# Mutations in a minibinder against a MazG-domain protein

The target is the NTP pyrophosphohydrolase MazG putative catalytic core domain-containing protein from Micromonosporaceae.

Target sequence: MDETIWTRVRTARGWLDAANGTGEAELTCRMLKLTEEAGEVAGAWIGFLGQNPRKGVTHTRADVAAELADVAFTALVAIESLGLDARKVLGDCAGKVAGRLDPPAEGEVRRRAD

Starting binder sequence: SEELEEELEEALEELYEKAYNVNEALQEIADYLPDPDANPTGLTLEELDDRLEDARAELAEAMAEVRRLQAEIAAQ

Computed backbone of the complex, before any changes:
């Protein structure tokens, strides 16, 4: 059995729905979890650089990456919680970024218009 | 009940306030790190880091309270 990131995102959303429901207050918590996770990234980054002189170095590069992964996963669960396909939404976002980064090749201008 | 729904409304107001506080703490650190001497808060990074940790903890508590009240309403 091959489990993908998208299957795990849907499973996590399903668990949250079963535990907490899908009311507006619960969805608000899912959105604002991103704010909490951003705080964890900042704390981990400060700890990686050792920028707090009282604490020193408290985090590894892998710790920072793990907090960033939590942000990404939380965002995908939130998108699914809106009733949208997170894979499609993220794919559309990546397509827009790629269009801005790649100069038009001769004969490929129609791809940008689509 | 009306009492629980009113408590939930108050808890949601608190949740938004605590989220705002985390965003403020993050912005203060973002202003500090590139130029500590031009830091408008006058706080050390140690103090800013502590404020961020406290704000995060308060946000987590506010989320837990919203969920607690939702569970009580669902049990009615």

All complexes are modeled, and the binding outcomes drawn from them are predictions rather than measurements.

## p.Leu26Ile

Computed binding to the target is essentially unaltered by p.Leu26Ile. In the binder's first helix, Leu26 rests against target Ala38. Isoleucine keeps this contact and adds target Gly39, while binder Leu52 reaches target Ala42. The extra contacts bring no clear advantage, and the starting sequence remains the best design so far.

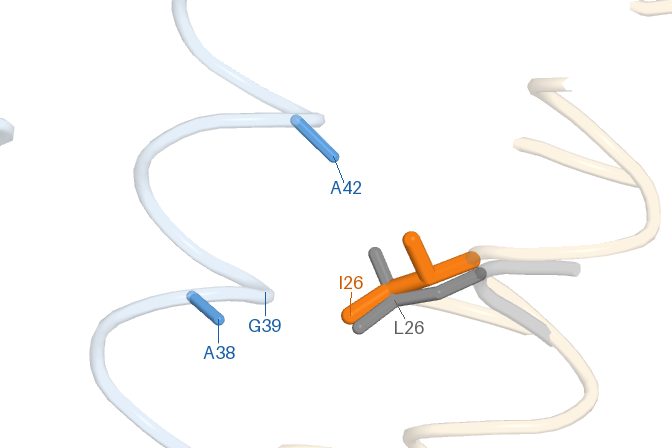
Close-up of p.Leu26Ile, with the old side chain in gray, the new one in orange and target Ala38, Gly39 and Ala42 in blue. The close-ups each come from a single predicted structure, whose polar contacts are dashed; only those that persist from model to model count as bonds in the text.

## p.Tyr16Phe

The p.Tyr16Phe variant shows about the same predicted binding as the starting design. With or without its hydroxyl, this first-helix ring lies against target Thr28 and Leu32, suggesting that the ring suffices in this setting. Tyr16 stays in the binder.

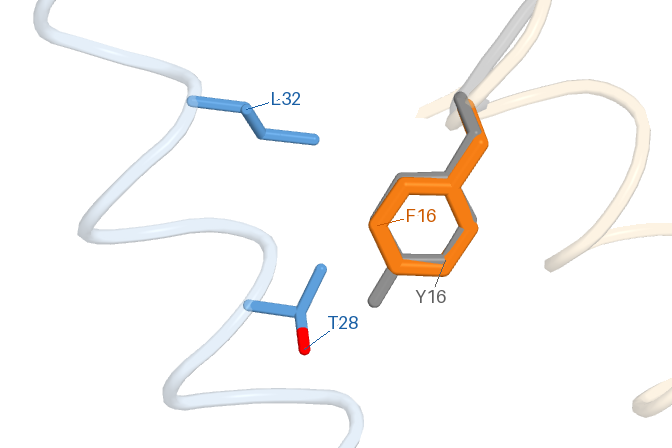
The p.Tyr16Phe site with target Thr28 and Leu32.

## p.Leu26Phe

The p.Leu26Phe change is predicted to hurt binding. Leucine contacts target Ala38, whereas the phenylalanine variant cannot be placed reliably on the target. Since isoleucine is tolerated, the space probably suits a medium aliphatic side chain better than a rigid ring. The mutation is dropped.

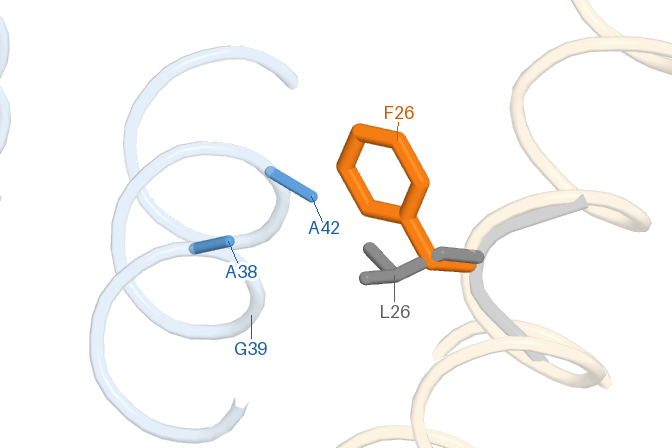
The p.Leu26Phe site with target Ala38, Gly39 and Ala42.

## p.Glu53Asp

In silico, p.Glu53Asp should not appreciably alter affinity for the target. Both acids form a salt bridge from the binder's second helix to Lys55 in a target loop, so charge appears to matter more than length. The binder keeps Glu53.

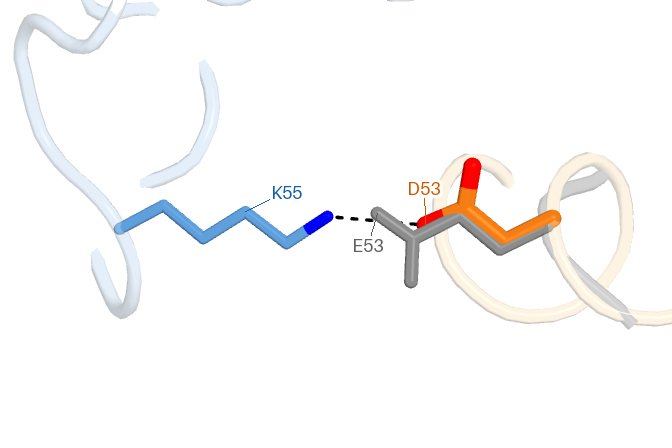
The p.Glu53Asp site with target Lys55.

## p.Ala19Leu

The modeled interaction between the target and the p.Ala19Leu variant suffers severely. Ala19, in the binder's first helix, sits against target Leu32, and leucine leaves no dependable model of the complex. A methyl group likely fits where a larger side chain would force the helices apart. Alanine is retained.

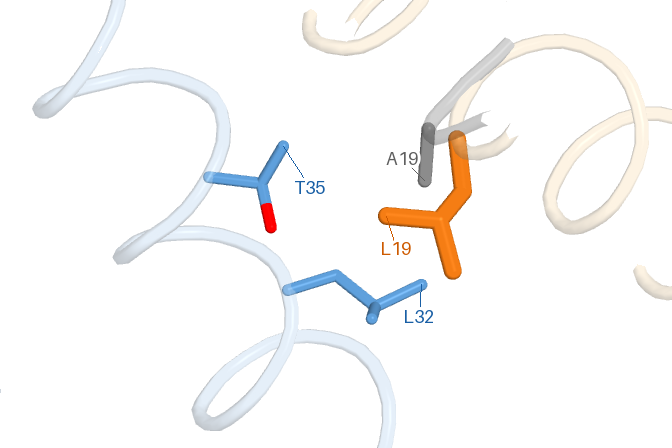
The p.Ala19Leu site with target Leu32 and Thr35.

## p.Leu52His

Computed binding is little changed by p.Leu52His. Histidine preserves this second-helix position's contact with target Gly39, although binder Leu26, Leu45 and Arg56 lose their packing against target Ala38, Ile46 and Glu40, respectively. The small polar ring seems tolerated, but it is not adopted.

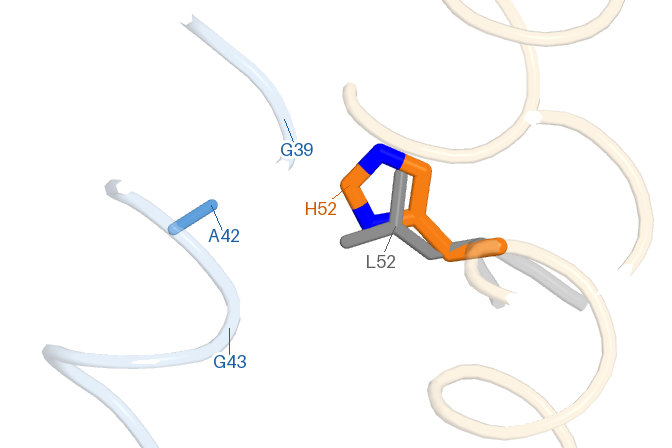
The p.Leu52His site with target Gly39, Ala42 and Gly43.

## p.Arg56Val

The p.Arg56Val variant shows much better predicted binding. Arg56, in the binder's second helix, lies across target Gly39 and Glu40 and forms a salt bridge with the latter. Valine keeps only the glycine contact. Meanwhile, binder Leu52 shifts from target Gly39 to Ala42, binder Gln70 gains a hydrogen bond to the backbone of target Asn20, and binder Leu45 leaves target Ile46.

Glycine leaves the target's helix backbone exposed, and a compact nonpolar side chain may cover that surface well enough to outweigh the lost salt bridge. This variant becomes the best design so far.

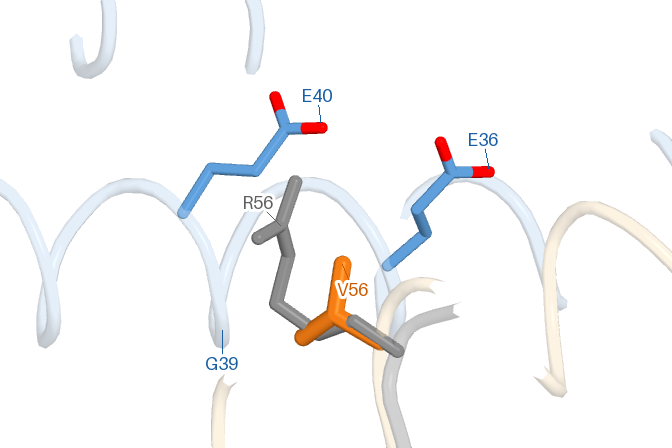
The p.Arg56Val site with target Glu36, Gly39 and Glu40.

## p.Val56Asn

The p.Val56Asn change greatly hurts predicted binding. Asparagine still meets target Gly39, and binder Leu26 and Leu45 gain contacts with target Gly39 and Ile46, respectively, but binder Gln70 loses its hydrogen bond. Shortness alone therefore seems insufficient at position 56: an amide probably sheds water here without finding a compensating partner. Valine stays.

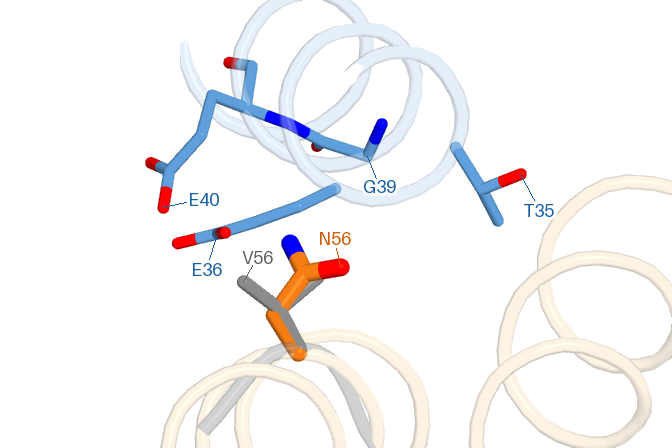
The p.Val56Asn site with target Thr35, Glu36, Gly39 and Glu40.

## p.Gln70Tyr

In silico, p.Gln70Tyr should sharply lower affinity. Late in the binder's second helix, Gln70 hydrogen-bonds to the backbone of target Asn20 and contacts target Ala25 and Glu26. Tyrosine only grazes target Asn20, Gly23 and Ala25, and the distant salt bridge from binder Asp50 to target Arg54 disappears. The bulky ring apparently cannot settle where the flexible amide does, and glutamine is kept.

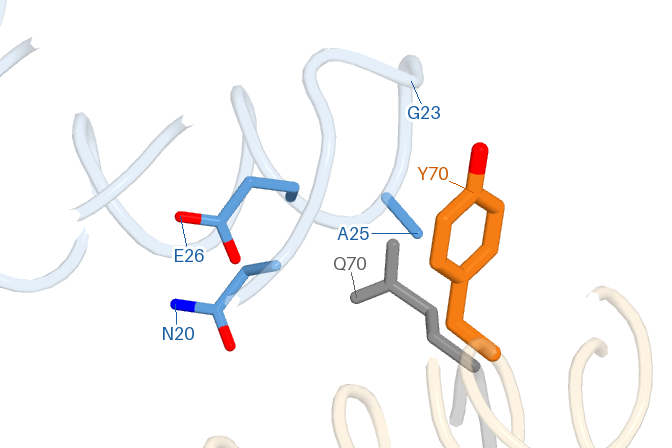
The p.Gln70Tyr site with target Asn20, Gly23, Ala25 and Glu26.

## p.Tyr16Phe in the Val56 design

The predicted interaction with the target suffers when p.Tyr16Phe is added to the Val56 binder. The ring still meets target Thr28 and Leu32, but binder Gln70 loses its hydrogen bond to target Asn20. Local contacts do not explain why a previously neutral mutation is now costly. It is not carried forward.

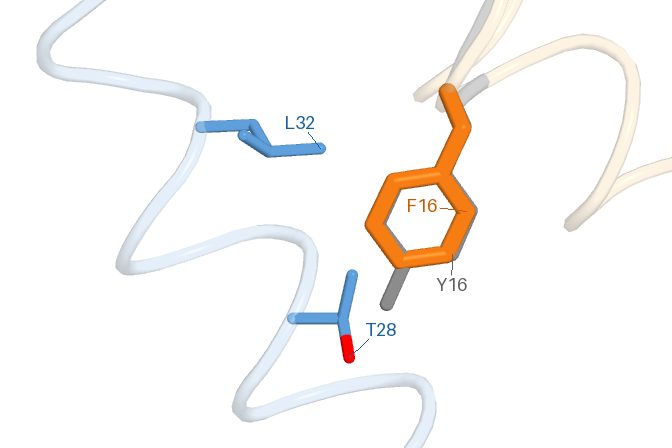
The p.Tyr16Phe site with target Thr28 and Leu32.

## p.Leu8Lys

Computed binding to the target is weaker with p.Leu8Lys. Early in the binder's first helix, either side chain only brushes target Ala25. Elsewhere, binder Gln70 loses contact with target Glu26 and binder Leu26 gains one with target Gly39, so the effect may be indirect. Leucine is retained.

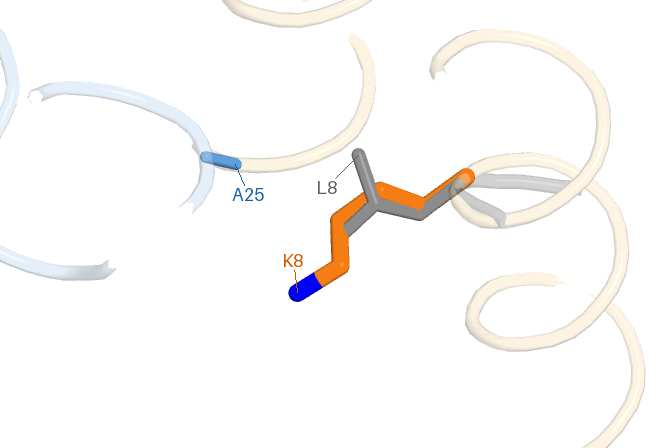
The p.Leu8Lys site with target Ala25.

## p.Leu52Phe

The p.Leu52Phe variant shows far poorer predicted binding. Binder Leu52 fits against target Ala42, while phenylalanine yields no trustworthy bound arrangement. Its ring may be too large for the site, although the smaller histidine is tolerated in the starting design. The mutation is discarded.

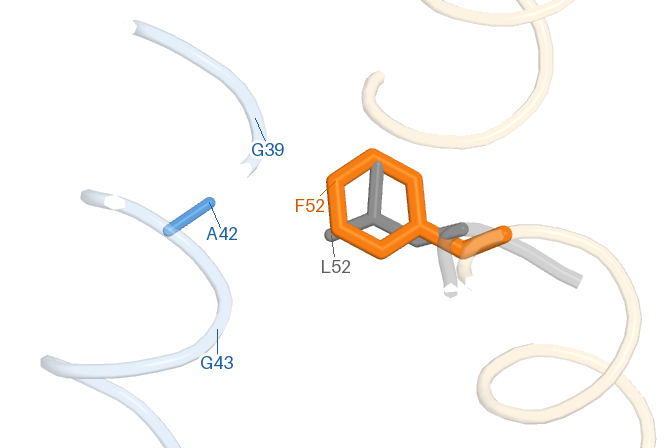
The p.Leu52Phe site with target Gly39, Ala42 and Gly43.

## p.Met63Ile

The p.Met63Ile change helps predicted binding. Both second-helix side chains contact target Cys29 and Lys33, so the contacts offer no clear explanation. The more rigid isoleucine may give up less freedom on binding. Binder Gln70 also loses its hydrogen bond to target Asn20, which suggests that this bond is dispensable. The binder with Val56 and Ile63 is now the best design so far.

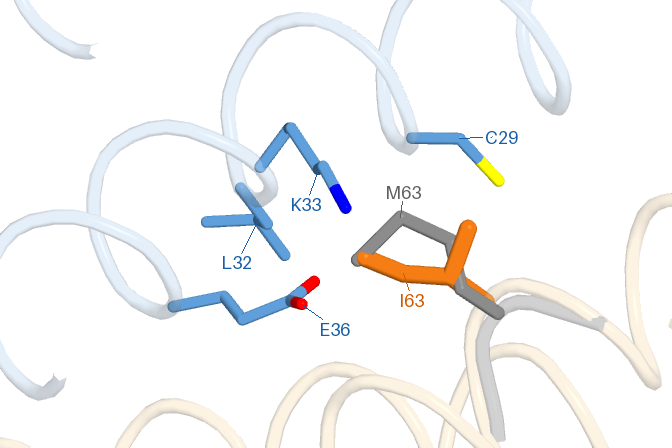
The p.Met63Ile site with target Cys29, Leu32, Lys33 and Glu36.

## p.Tyr16Phe in the Ile63 design

In silico, p.Tyr16Phe should lower the affinity of this design as well. Contacts with target Thr28 and Leu32 persist, again leaving the loss unexplained. The hydroxyl appears useful in both designs that carry Val56, and tyrosine stays.

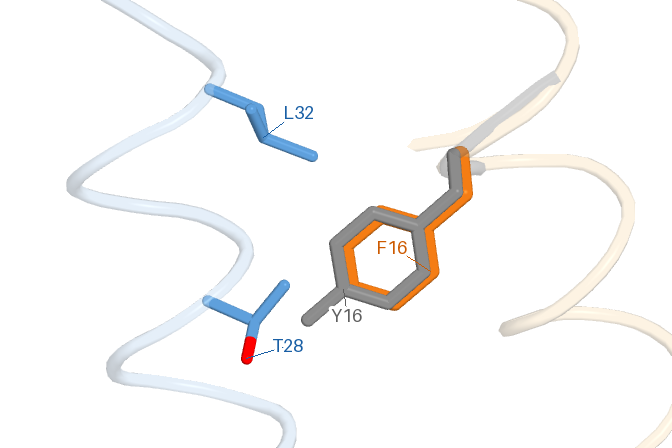
The p.Tyr16Phe site with target Thr28 and Leu32.

## p.Leu59Asn

The modeled interaction between the target and the p.Leu59Asn variant is largely unaffected. Leu59, in the binder's second helix, lies against target Thr35 and Glu36. Asparagine still touches Glu36 and hydrogen-bonds to target Thr35 and the backbone of target Leu32 and Glu36. Binder Leu8 and Leu12 gain packing against target Ala25 and Thr28, respectively, and binder Ala19 replaces Val22 against target Thr35. The new bonds may just repay the cost of burying a polar group. Leucine is kept.

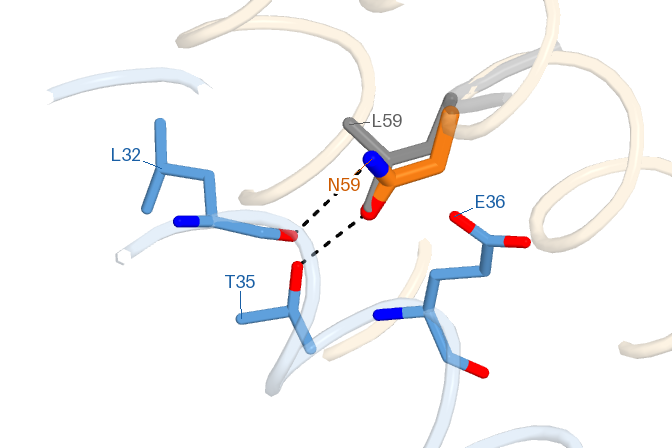
The p.Leu59Asn site with target Leu32, Thr35 and Glu36.

## p.Leu45Met

Computed binding to the target is tighter with p.Leu45Met. Early in the binder's second helix, Leu45 contacts only target Gln51, whereas methionine spans both that loop residue and Ile46 on the target's helix. Binder Leu33 and Asp49 gain packing against target Gln51 and Asn52, respectively, although binder Leu26 leaves target Ala38. The longer, flexible side chain probably fits this junction of helix and loop better. Met45 joins Val56 and Ile63 in the best design so far.

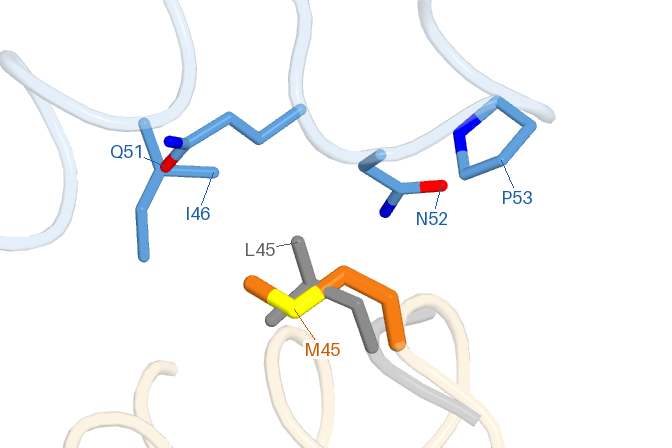
The p.Leu45Met site with target Ile46, Gln51, Asn52 and Pro53.

## p.Leu59Asn in the Met45 design

The p.Leu59Asn variant again shows roughly unchanged predicted binding. Asparagine trades leucine's contact with target Thr35 for hydrogen bonds to the backbone of target Leu32 and Glu36. Binder Leu8, Leu12 and Ala19 make the same gains as before, while binder Leu33 parts from target Gln51. Gains and losses appear to cancel, and leucine remains.

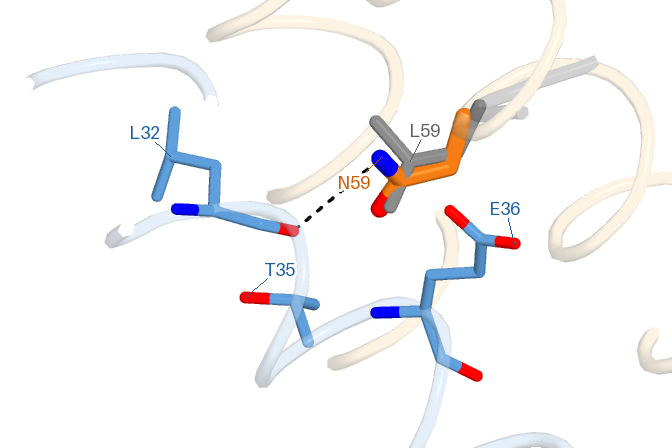
The p.Leu59Asn site with target Leu32, Thr35 and Glu36.

## p.Ala60Ser

The p.Ala60Ser change is about neutral for predicted binding. Either residue at this second-helix position only skims target Glu36, so the added hydroxyl probably has little to engage. The mutation is not adopted.

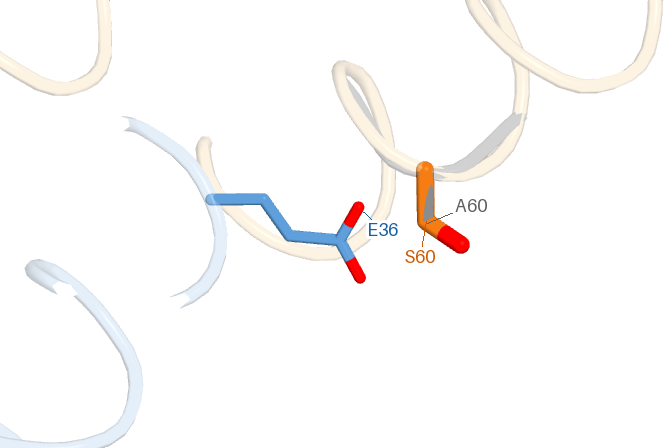
The p.Ala60Ser site with target Glu36.

## The final design and the target's preferences

The best design overall combines p.Leu45Met, p.Arg56Val and p.Met63Ile. It is predicted to bind far better than the starting design, and its interface is modeled with confidence.

Final binder sequence: SEELEEELEEALEELYEKAYNVNEALQEIADYLPDPDANPTGLTMEELDDRLEDAVAELAEAIAEVRRLQAEIAAQ

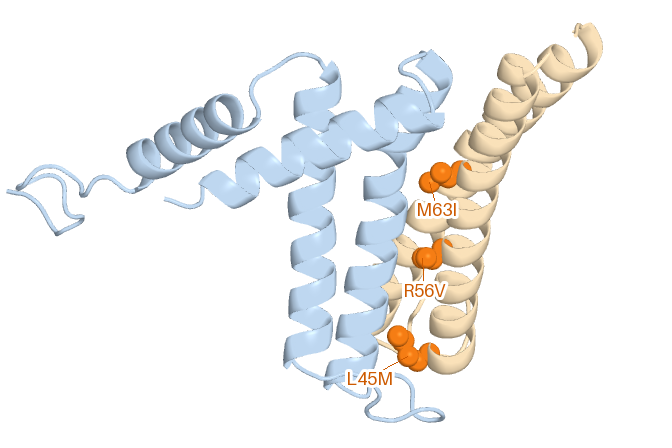
The final complex, with the target in pale blue, the binder in pale orange and the mutated side chains as orange spheres.

The predictions favor a nonpolar stripe along the binder's second helix: flexible Met45 against target Ile46 and Gln51, Leu52 against target Ala42, compact Val56 over target Gly39, and branched Ile63 against target Cys29 and Lys33. Position 59 accepts either leucine or a hydrogen-bonding asparagine. On the first helix, they favor Tyr16 and a small Ala19 beside target Leu32.

Polar residues flank this stripe in the model. At one end, binder Asp49, Asp50 and Glu53 pair with the target's basic loop residues Arg54 and Lys55, and either acid serves at position 53. At the other, binder Arg67 pairs with target Glu26, and binder Gln70 meets target Ala25.

The predictions disfavor added bulk in the form of leucine at binder position 19, phenylalanine at 26 or 52, or tyrosine at 70. They also argue against arginine or asparagine at 56, lysine at 8 and, once Val56 is present, phenylalanine at 16. Overall, they favor side chains sized to the target's surface over those that merely add contacts.